User: The target is carbamoyl-phosphate synthase (glutamine-hydrolyzing): MAALDLGIKTNTPRNFARRGIRCHVLPASTTFEQIAELNPHGVFLSNGPGDPATADHVVALTREVLGAGIPLFGICFGNQILGRALGLPTYKMVFGHRGINIPVVDHATGRVAVTAQNHGFALQGEAGQSFATPFGPAVVSHTCANDGVVEGVKLVDGRAFSVQYHPEAAAGPHDAEYLFDQFVELMAGEGR
The starting design is a 91-residue minibinder: GIYEKLYEYMLENGVVKFKKDEDGNILGLVDANGNDENNLEIFKVIMKQIKDKKYRKALLDMVLEIYDDDDKELIDELIKVYEELEKKDAQ

Folding the sequences together gives this model.
């Protein structure tokens, strides 16, 4: 697996290692050709600081990864990068989501997780019908129950998905650590 | 994991409670006084209410996972609260 270091936390490679996955942590300046030479079974977009509207290199790289059919998972800043790659605009929130008490609806199940978040920018979008992308139909998969802010996106075929929150720091009826397991299963389908 | 246990601990000990609608759907968490402020001050309040040293450290570790270098002043304030509480427990 290739992980783009956008500000990656040490716990993230440990989460993949506990699942038997080796992370090749690469700089944000990495080219698609360099990623492709690794023949990765998946690409991970990490958390990170900053305004996603200024991250055109990483967005363009993400589109090349998607165009190649490589499985992709993003968290936090990585959710904003995937959303931009799928054609969603970003905006600056008035106050942001900064706490341990942010309720997120998974629209596939209708279930709510209480999440820990720290972000001041968000993707524009609404849950509902799929929207067209160059990589196939996509959907807003998660939103905040309080204010409707986009909290996750995915391709309908399931090969790329993301969430705005830290999956390991969630509570409620179900934690969100299943998203790491989902990505591991997706990558295993690539014949590692 | 430890963070799921942290939330369970806080709910069981009245540090936080679920905010629910009339149908029982979870809308989020509030502190013991019903406050749902989305800022650093809620973390300080919550940390002062946690008596178990394991879960106090777990809260700090969770905040360090989700906050980055742009939030350094806020993180430094929370660390000071944590260290004060550890000193009091050592007395």
């Amino acid at each position: 697996m290739a992980a783009l270091d956008l500000g990656i936390k040490t716990n993230t490679p440990r989460n993949f290692a506990r699942r038997g996955i080796r992370c090749h942590v690469l700089p944000a300046s990495t080219t698609f050709e360099q990623i492709a030479e690794l023949n990765p079974h998946g690409v991970f977009l990490s958390n990170g600081p900053g305004d996603p509207a200024t991250a055109d290199h990483v967005v363009a790289l993400t589109r090349e990864v998607l165009g190649a059919g490589i499985p992709l998972f993003g968290i936090c800043f990585g959710n904003q990068i995937l959303g931009r790659a799928l054609g969603l605009p970003t905006y600056k929130m008035v106050f942001g989501h900064r706490g341990i008490n942010i309720p997120v609806v998974d629209h596939a199940t209708g279930r709510v997780a209480v999440t820990a978040q720290n972000h001041g920018f968000a993707l524009q979008g609404e849950a509902g019908q799929s929207f067209a992308t160059p990589f196939g139909p996509a959907v807003v998969s998660h939103t905040c129950a309080n204010d409707g802010v986009v909290e996750g996106v995915k391709l309908v075929d399931g090969r790329a998905f993301s969430v705005q929150y830290h999956p390991e720091a969630a509570a409620g009826p179900h934690d969100a650590e299943y998203l790491f397991d989902q990505f591991v299963e997706l990558m295993a389908g690539e014949g590692r | 994991g430890i963070y799921e246990k942290l939330y369970e601990y806080m709910l069981e000990n009245g540090v936080v409670k679920f905010k629910k609608d009339e149908d029982g759907n979870i809308l989020g968490l509030v502190d013991a006084n019903g406050n749902d402020e989305n800022n650093l001050e809620i973390f300080k309040v919550i940390m002062k209410q946690i008596k178990d040293k394991k879960y106090r450290k777990a809260l700090l570790d969770m905040v360090l996972e989700i906050y980055d270098d742009d939030d350094k002043e806020l993180i430094d304030e929370l660390i000071k609260v944590y260290e004060e509480l550890e000193k009091k427990d050592a007395q």
How does it sit?

Advisor: Binder Tyr7, Phe43 and Met62, from three helices, gather around target Ile100. The first helix also meets the target loop at Glu168 to Ala171, while binder Leu29 lies against target Asn101 and Val114. All structures and binding effects here are computed from a model's assessment of the interface, not measured. Each round is compared with the best design so far, the reference.

User: Round 1 pairs Tyr3Asn with Tyr67Phe. Tyr3 touches target Glu168 and Ala169; Tyr67 meets target Lys9 and Asn118. Would you expect this to destabilise the complex?

Advisor: No, predicted stability stays about level, and the start remains the reference. Asn3 keeps its neighbours and hydrogen-bonds to target Glu168's backbone, while Phe67 retains only target Asn118. Gain and loss may cancel.

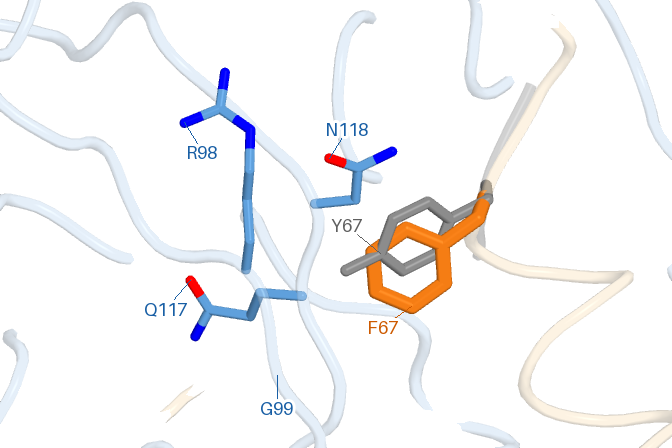
Tyr67Phe near target Arg98 and Asn118, with the old side chain gray, the new one orange and target residues blue. Throughout, dashed lines are the polar contacts of just the one model drawn; the text follows the consensus of the predictions, so the two can differ.

User: Round 2 is Asn38Gly. Asn38 rests on target Arg98 and hydrogen-bonds to its backbone. Should I expect binding to stay intact or change?

Advisor: Expect it to stay intact. Gly38 makes no lasting contact, suggesting that this interaction is dispensable.

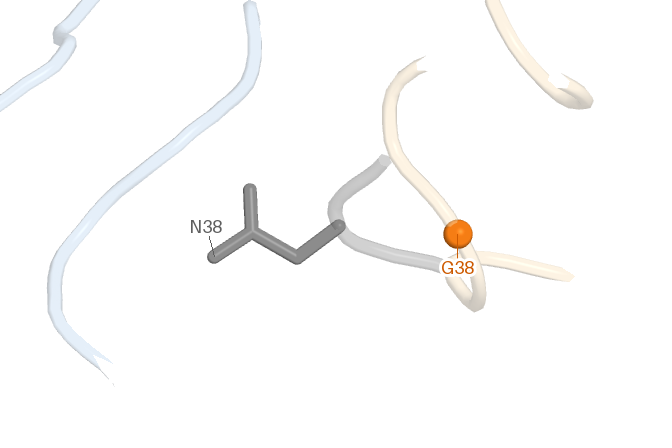
Asn38Gly, with the old binder overlaid on the new pose and no target residue near enough to draw.

User: Round 3 is Leu27Met. Leu27 only grazes target Pro103 and Asn146. What is the predicted binding consequence?

Advisor: Improvement. Met27 lies against target Ala145 and Asn146, and its backbone hydrogen-bonds to the latter. The longer, flexible side chain probably reaches this loop more easily. This becomes the reference.

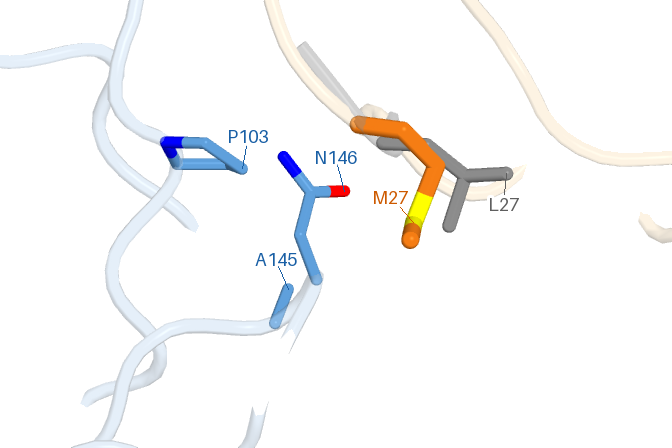
Leu27Met beside target Pro103, Ala145 and Asn146.

User: Round 4 is Ile66Trp. Ile66 touches target Ala116 and His166, and its backbone bonds to target Asn118. Is the edit deleterious?

Advisor: Yes, it is predicted to be. Trp66 contacts target Ala116, Gln117 and Asn118 without that hydrogen bond, and binder Met62 leaves target Ile100. The bulky ring may disturb neighbouring packing.

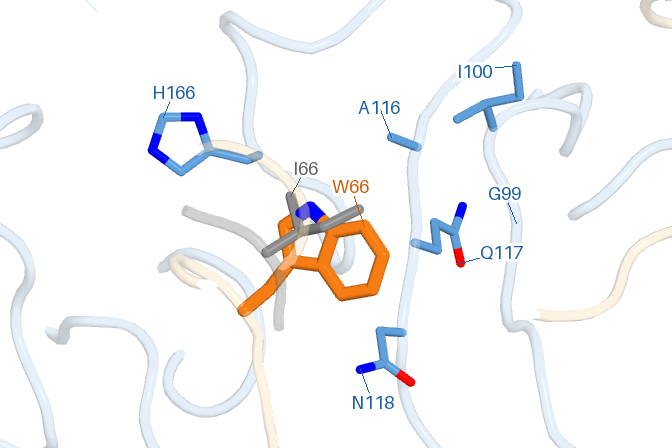
Ile66Trp among target Ala116, Gln117, Asn118 and His166.

User: Round 5 combines Gly28Met and Ile66His. Gly28 skims target Asn101, Pro103 and Val114; Ile66 sits as before. What happens to binding?

Advisor: It is predicted to deteriorate sharply. No reliable pose emerges, so contacts cannot explain the drop, and neither edit can be blamed alone.

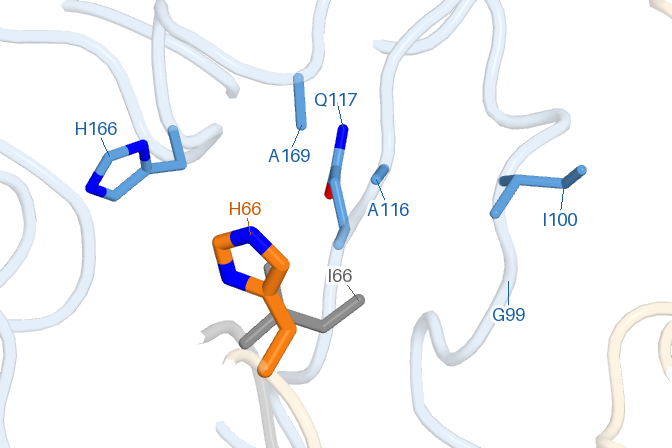
Ile66His with target Ile100, Ala116 and His166.

User: Round 6 brings Leu29Asn and Leu64Asp. Leu29 rests on target Val114 and Asn101, its backbone bonding to the latter; Leu64 brushes target Lys9. Is affinity expected to increase?

Advisor: No, a decrease is expected. Asn29 still touches target Asn101 but loses the bond and target Val114, while Asp64's backbone bonds to target Lys9. Lost hydrophobic packing is a plausible cause, though the edits are not separated.

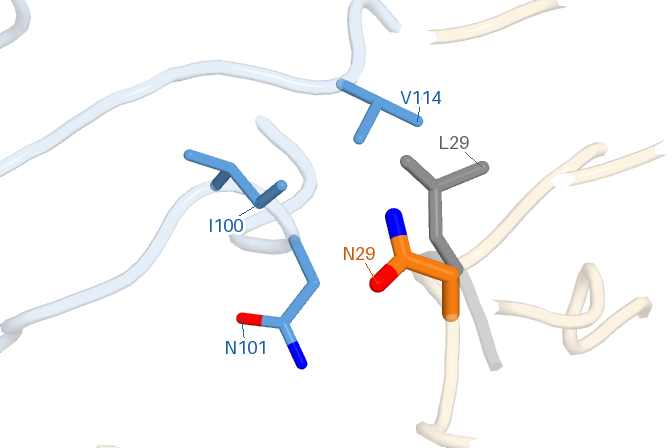
Leu29Asn beside target Ile100, Asn101 and Val114.

User: Round 7 is Asn38His. Asn38 now touches target Gly99 and Asn101 and bonds to target Ile100's backbone. Would you expect destabilisation?

Advisor: No, modelled stability is about the same. His38 hydrogen-bonds to target Asn101, and this loop position seems tolerant. The reference keeps Asn38.

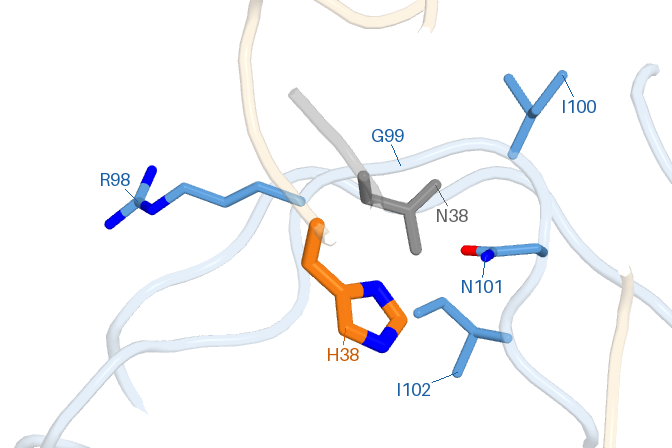
Asn38His near target Gly99, Ile100 and Asn101.

User: Round 8 is Tyr7Leu. Tyr7 hydrogen-bonds to target Ile100's backbone and lies along target Ala169 to Ala171. Should binding hold or change?

Advisor: It is predicted to change for the worse. Leu7 touches target Ala171 and Gly172 but has no hydroxyl for that bond, which probably contributes to the loss.

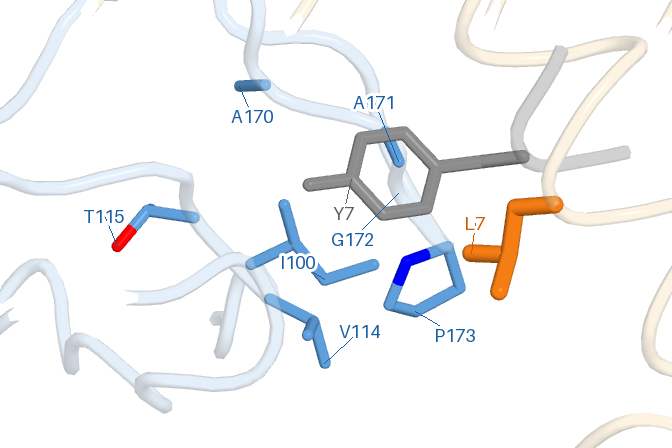
Tyr7Leu with target Ile100, Ala171 and Gly172.

User: Round 9, Tyr7Ile, replaces the same tyrosine between target Ile100 and the alanines. How would you sum up the predicted effect?

Advisor: Steep decline. There is no trustworthy pose to inspect, but isoleucine also lacks the ring and hydroxyl, and its branching near the backbone may suit the helix less than leucine's shape does.

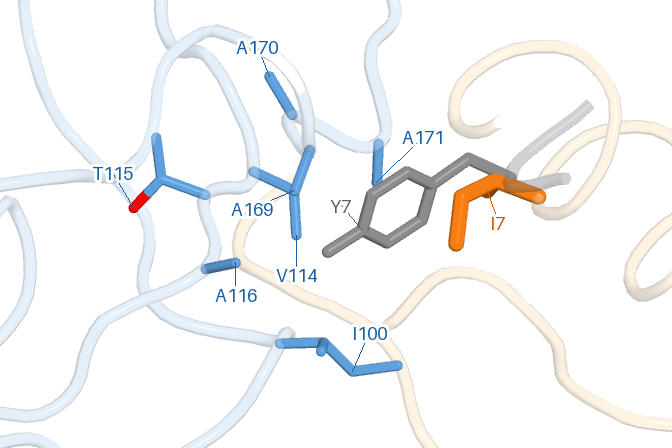
Tyr7Ile with target Ile100 and Ala169 to Ala171.

User: Round 10 is Phe43Leu. Phe43 sits against target Gly99 and Ile100. Is this deleterious to binding?

Advisor: No, it is computed to be advantageous and joins the reference. Leu43 touches only target Ile100. It may fit there more comfortably, but the contacts do not explain the gain.

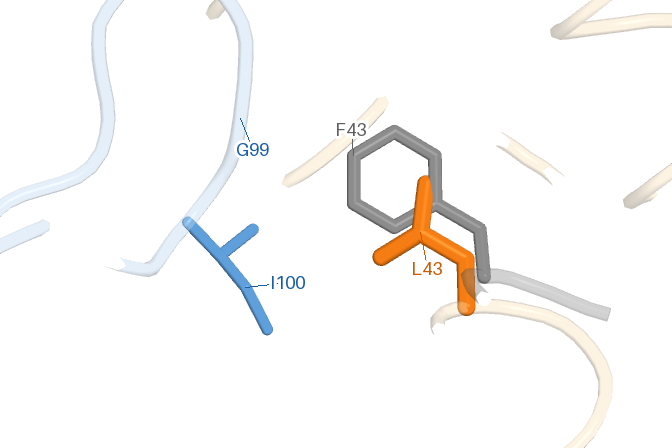
Phe43Leu beside target Gly99 and Ile100.

User: Round 11 is Met27Leu. Met27 rests on target Ala145 and Asn146. What happens to binding?

Advisor: Predicted binding deteriorates. Leu27 again only grazes target Pro103 and Asn146, supporting the idea that methionine's reach matters.

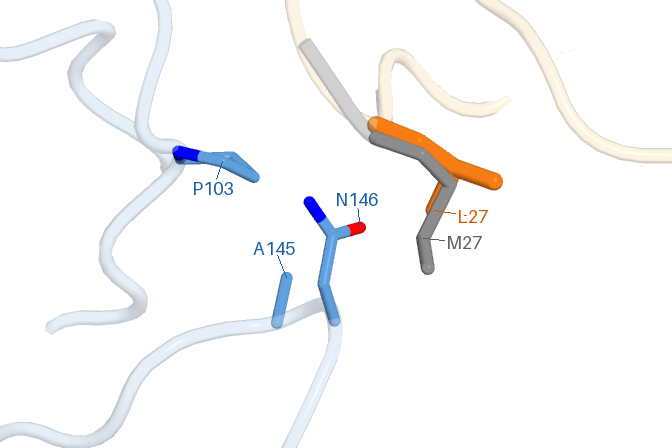
Met27Leu beside target Pro103, Ala145 and Asn146.

User: Round 12 couples Met27Leu with Tyr67Phe. Met27 sits as before; Tyr67 meets target Lys9 and Asn118 and bonds to target Gly99's backbone. Is higher affinity expected?

Advisor: No, lower affinity is expected. Leu27 hardly reaches the target, and Phe67 touches target Arg98, Gly99 and Asn118 without hydrogen bonds. Met27Leu is unfavourable alone, so Phe67 need not be responsible.

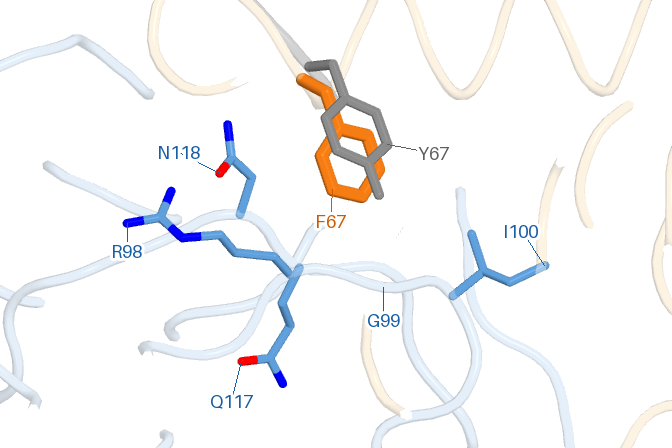
Tyr67Phe near target Arg98, Gly99 and Asn118.

User: Round 13 is Ile66Met. Ile66 contacts target Ala116 and His166. Would you expect a less stable complex?

Advisor: Yes, the modelled complex is likely destabilised. Met66 keeps those partners and adds target Gln117, so its contacts offer no clear reason.

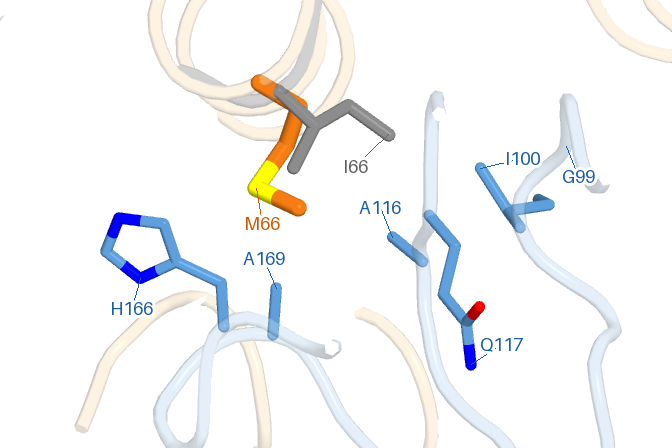
Ile66Met among target Ala116, Gln117 and His166.

User: Round 14 pairs Glu8Asp with Leu43Tyr. Glu8 has no lasting target contact; Leu43 touches target Ile100. Should I expect binding to stay intact or change?

Advisor: Expect a change for the better, and both edits enter the reference. Tyr43 stays on target Ile100, Asp8 remains off the interface, and binder Glu4 gains a backbone hydrogen bond with target Glu168. The first helix may settle differently, but neither edit earns sole credit.

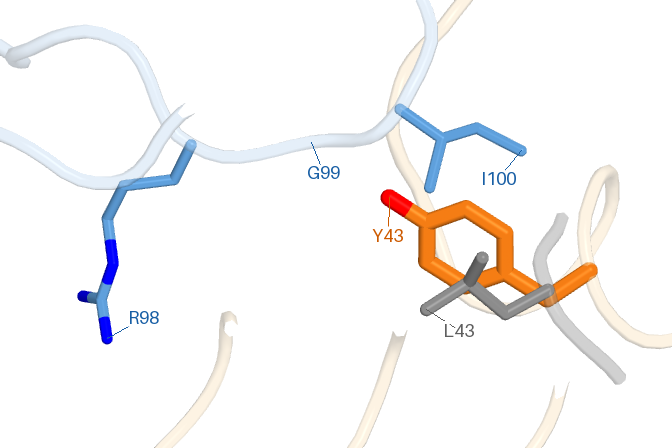
Leu43Tyr beside target Arg98, Gly99 and Ile100.

User: Round 15 is Tyr67Ile. Tyr67 now lies against target Arg98 and bonds to its backbone. Briefly, what is the predicted consequence?

Advisor: Severe decline. Ile67 meets target Lys9 and Asn118 instead, and binder Glu4 loses its hold on target Glu168 and Glu177. Since phenylalanine is tolerated in round 1, the aromatic ring may be what matters.

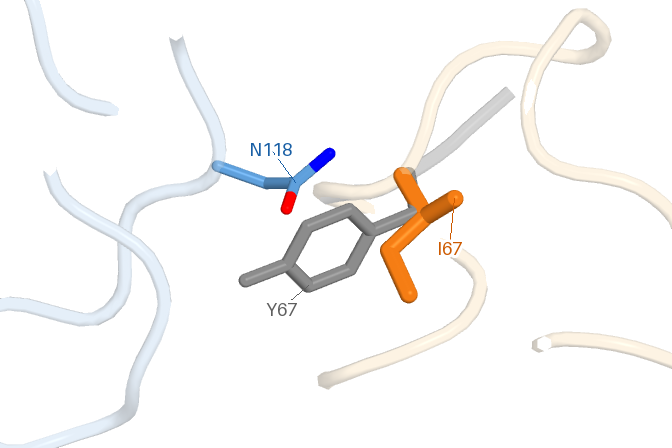
Tyr67Ile near target Asn118, with the old binder overlaid on the new pose.

User: Round 16 is Asn38Asp. Asn38 touches target Gly99 and bonds to the backbone of target Ile100 and Asn101. Is it deleterious?

Advisor: No, it is predicted to be neutral, and the reference stands. Asp38 preserves those bonds, probably helped by its similar shape.

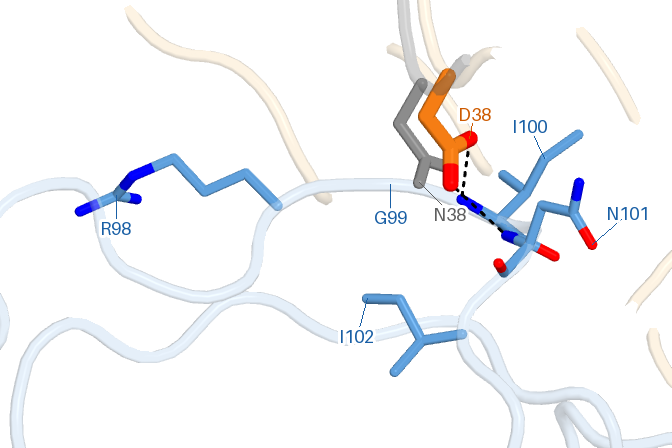
Asn38Asp near target Gly99, Ile100 and Asn101.

User: Round 17 is Ile42Phe. Ile42 makes no consistent target contact. Is affinity expected to rise?

Advisor: Yes, a rise is expected, making this the reference. Phe42 reaches target Ile100 and Asn101, which also gain packing from binder Tyr7 and Leu29, respectively. The larger ring plausibly fills space that isoleucine leaves open.

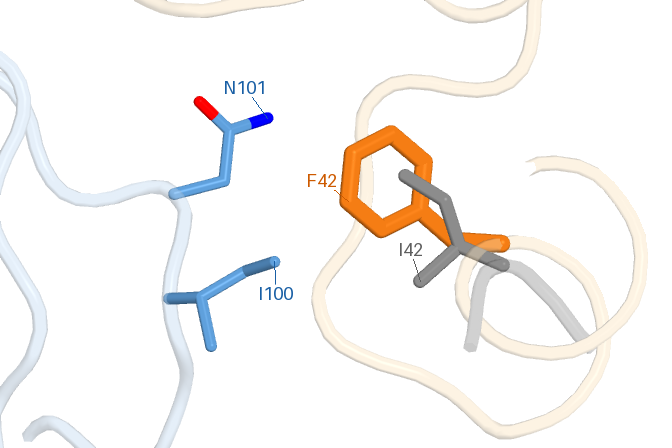
Ile42Phe beside target Ile100 and Asn101.

User: Round 18 is Ile66Met on this reference. Ile66 now lies along target Arg98 to Ile100, its backbone bonding to target Asn118. What happens to binding?

Advisor: Predicted binding stays about level, so Ile66 remains. Met66 touches target Gly99, Ala116 and Gln117. The contrast with round 13 suggests that this edit's cost depends on its surroundings.

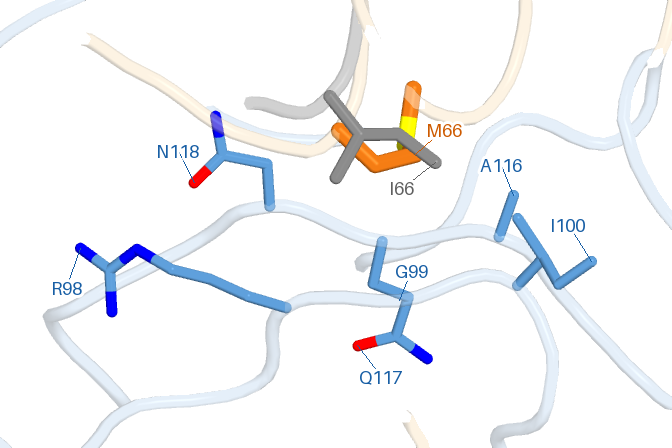
Ile66Met among target Gly99, Ala116 and Gln117.

User: Which design is best overall?

Advisor: The round 17 design, predicted to bind far better than the start, with a confidently modelled interface. It carries Glu8Asp, Leu27Met, Ile42Phe and Phe43Tyr: GIYEKLYDYMLENGVVKFKKDEDGNIMGLVDANGNDENNLEFYKVIMKQIKDKKYRKALLDMVLEIYDDDDKELIDELIKVYEELEKKDAQ

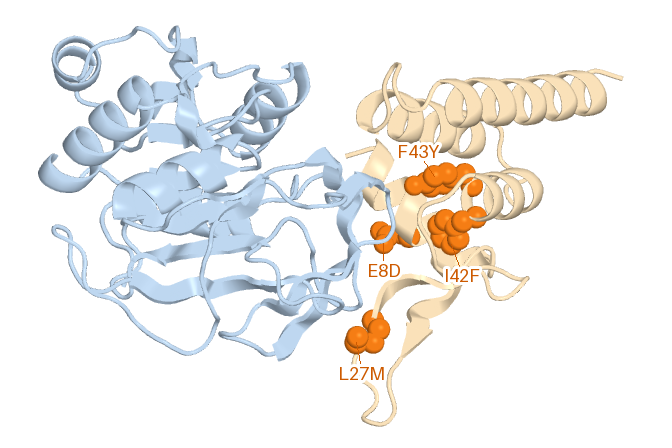
The final complex, with the target pale blue, the binder pale orange and side chains that differ from the start as orange spheres.

User: What does this target want from a binder?

Advisor: The predictions favour surrounding target Ile100 with hydrophobic surface while hydrogen-bonding to the nearby backbone. Binder Tyr7 and Tyr43 do both in the best design, although Tyr43 is never tested apart from Asp8, and Phe42 and Met62 add packing. Elsewhere on the binder, they favour methionine's reach at 27, an aromatic ring at 67, isoleucine at 66 and probably a hydrophobic residue at 29. Position 38 accepts varied side chains despite its hydrogen bonds.

They argue against leucine or isoleucine at 7, leucine at 27, tryptophan at 66 and isoleucine at 67, while methionine at 66 is neutral at best.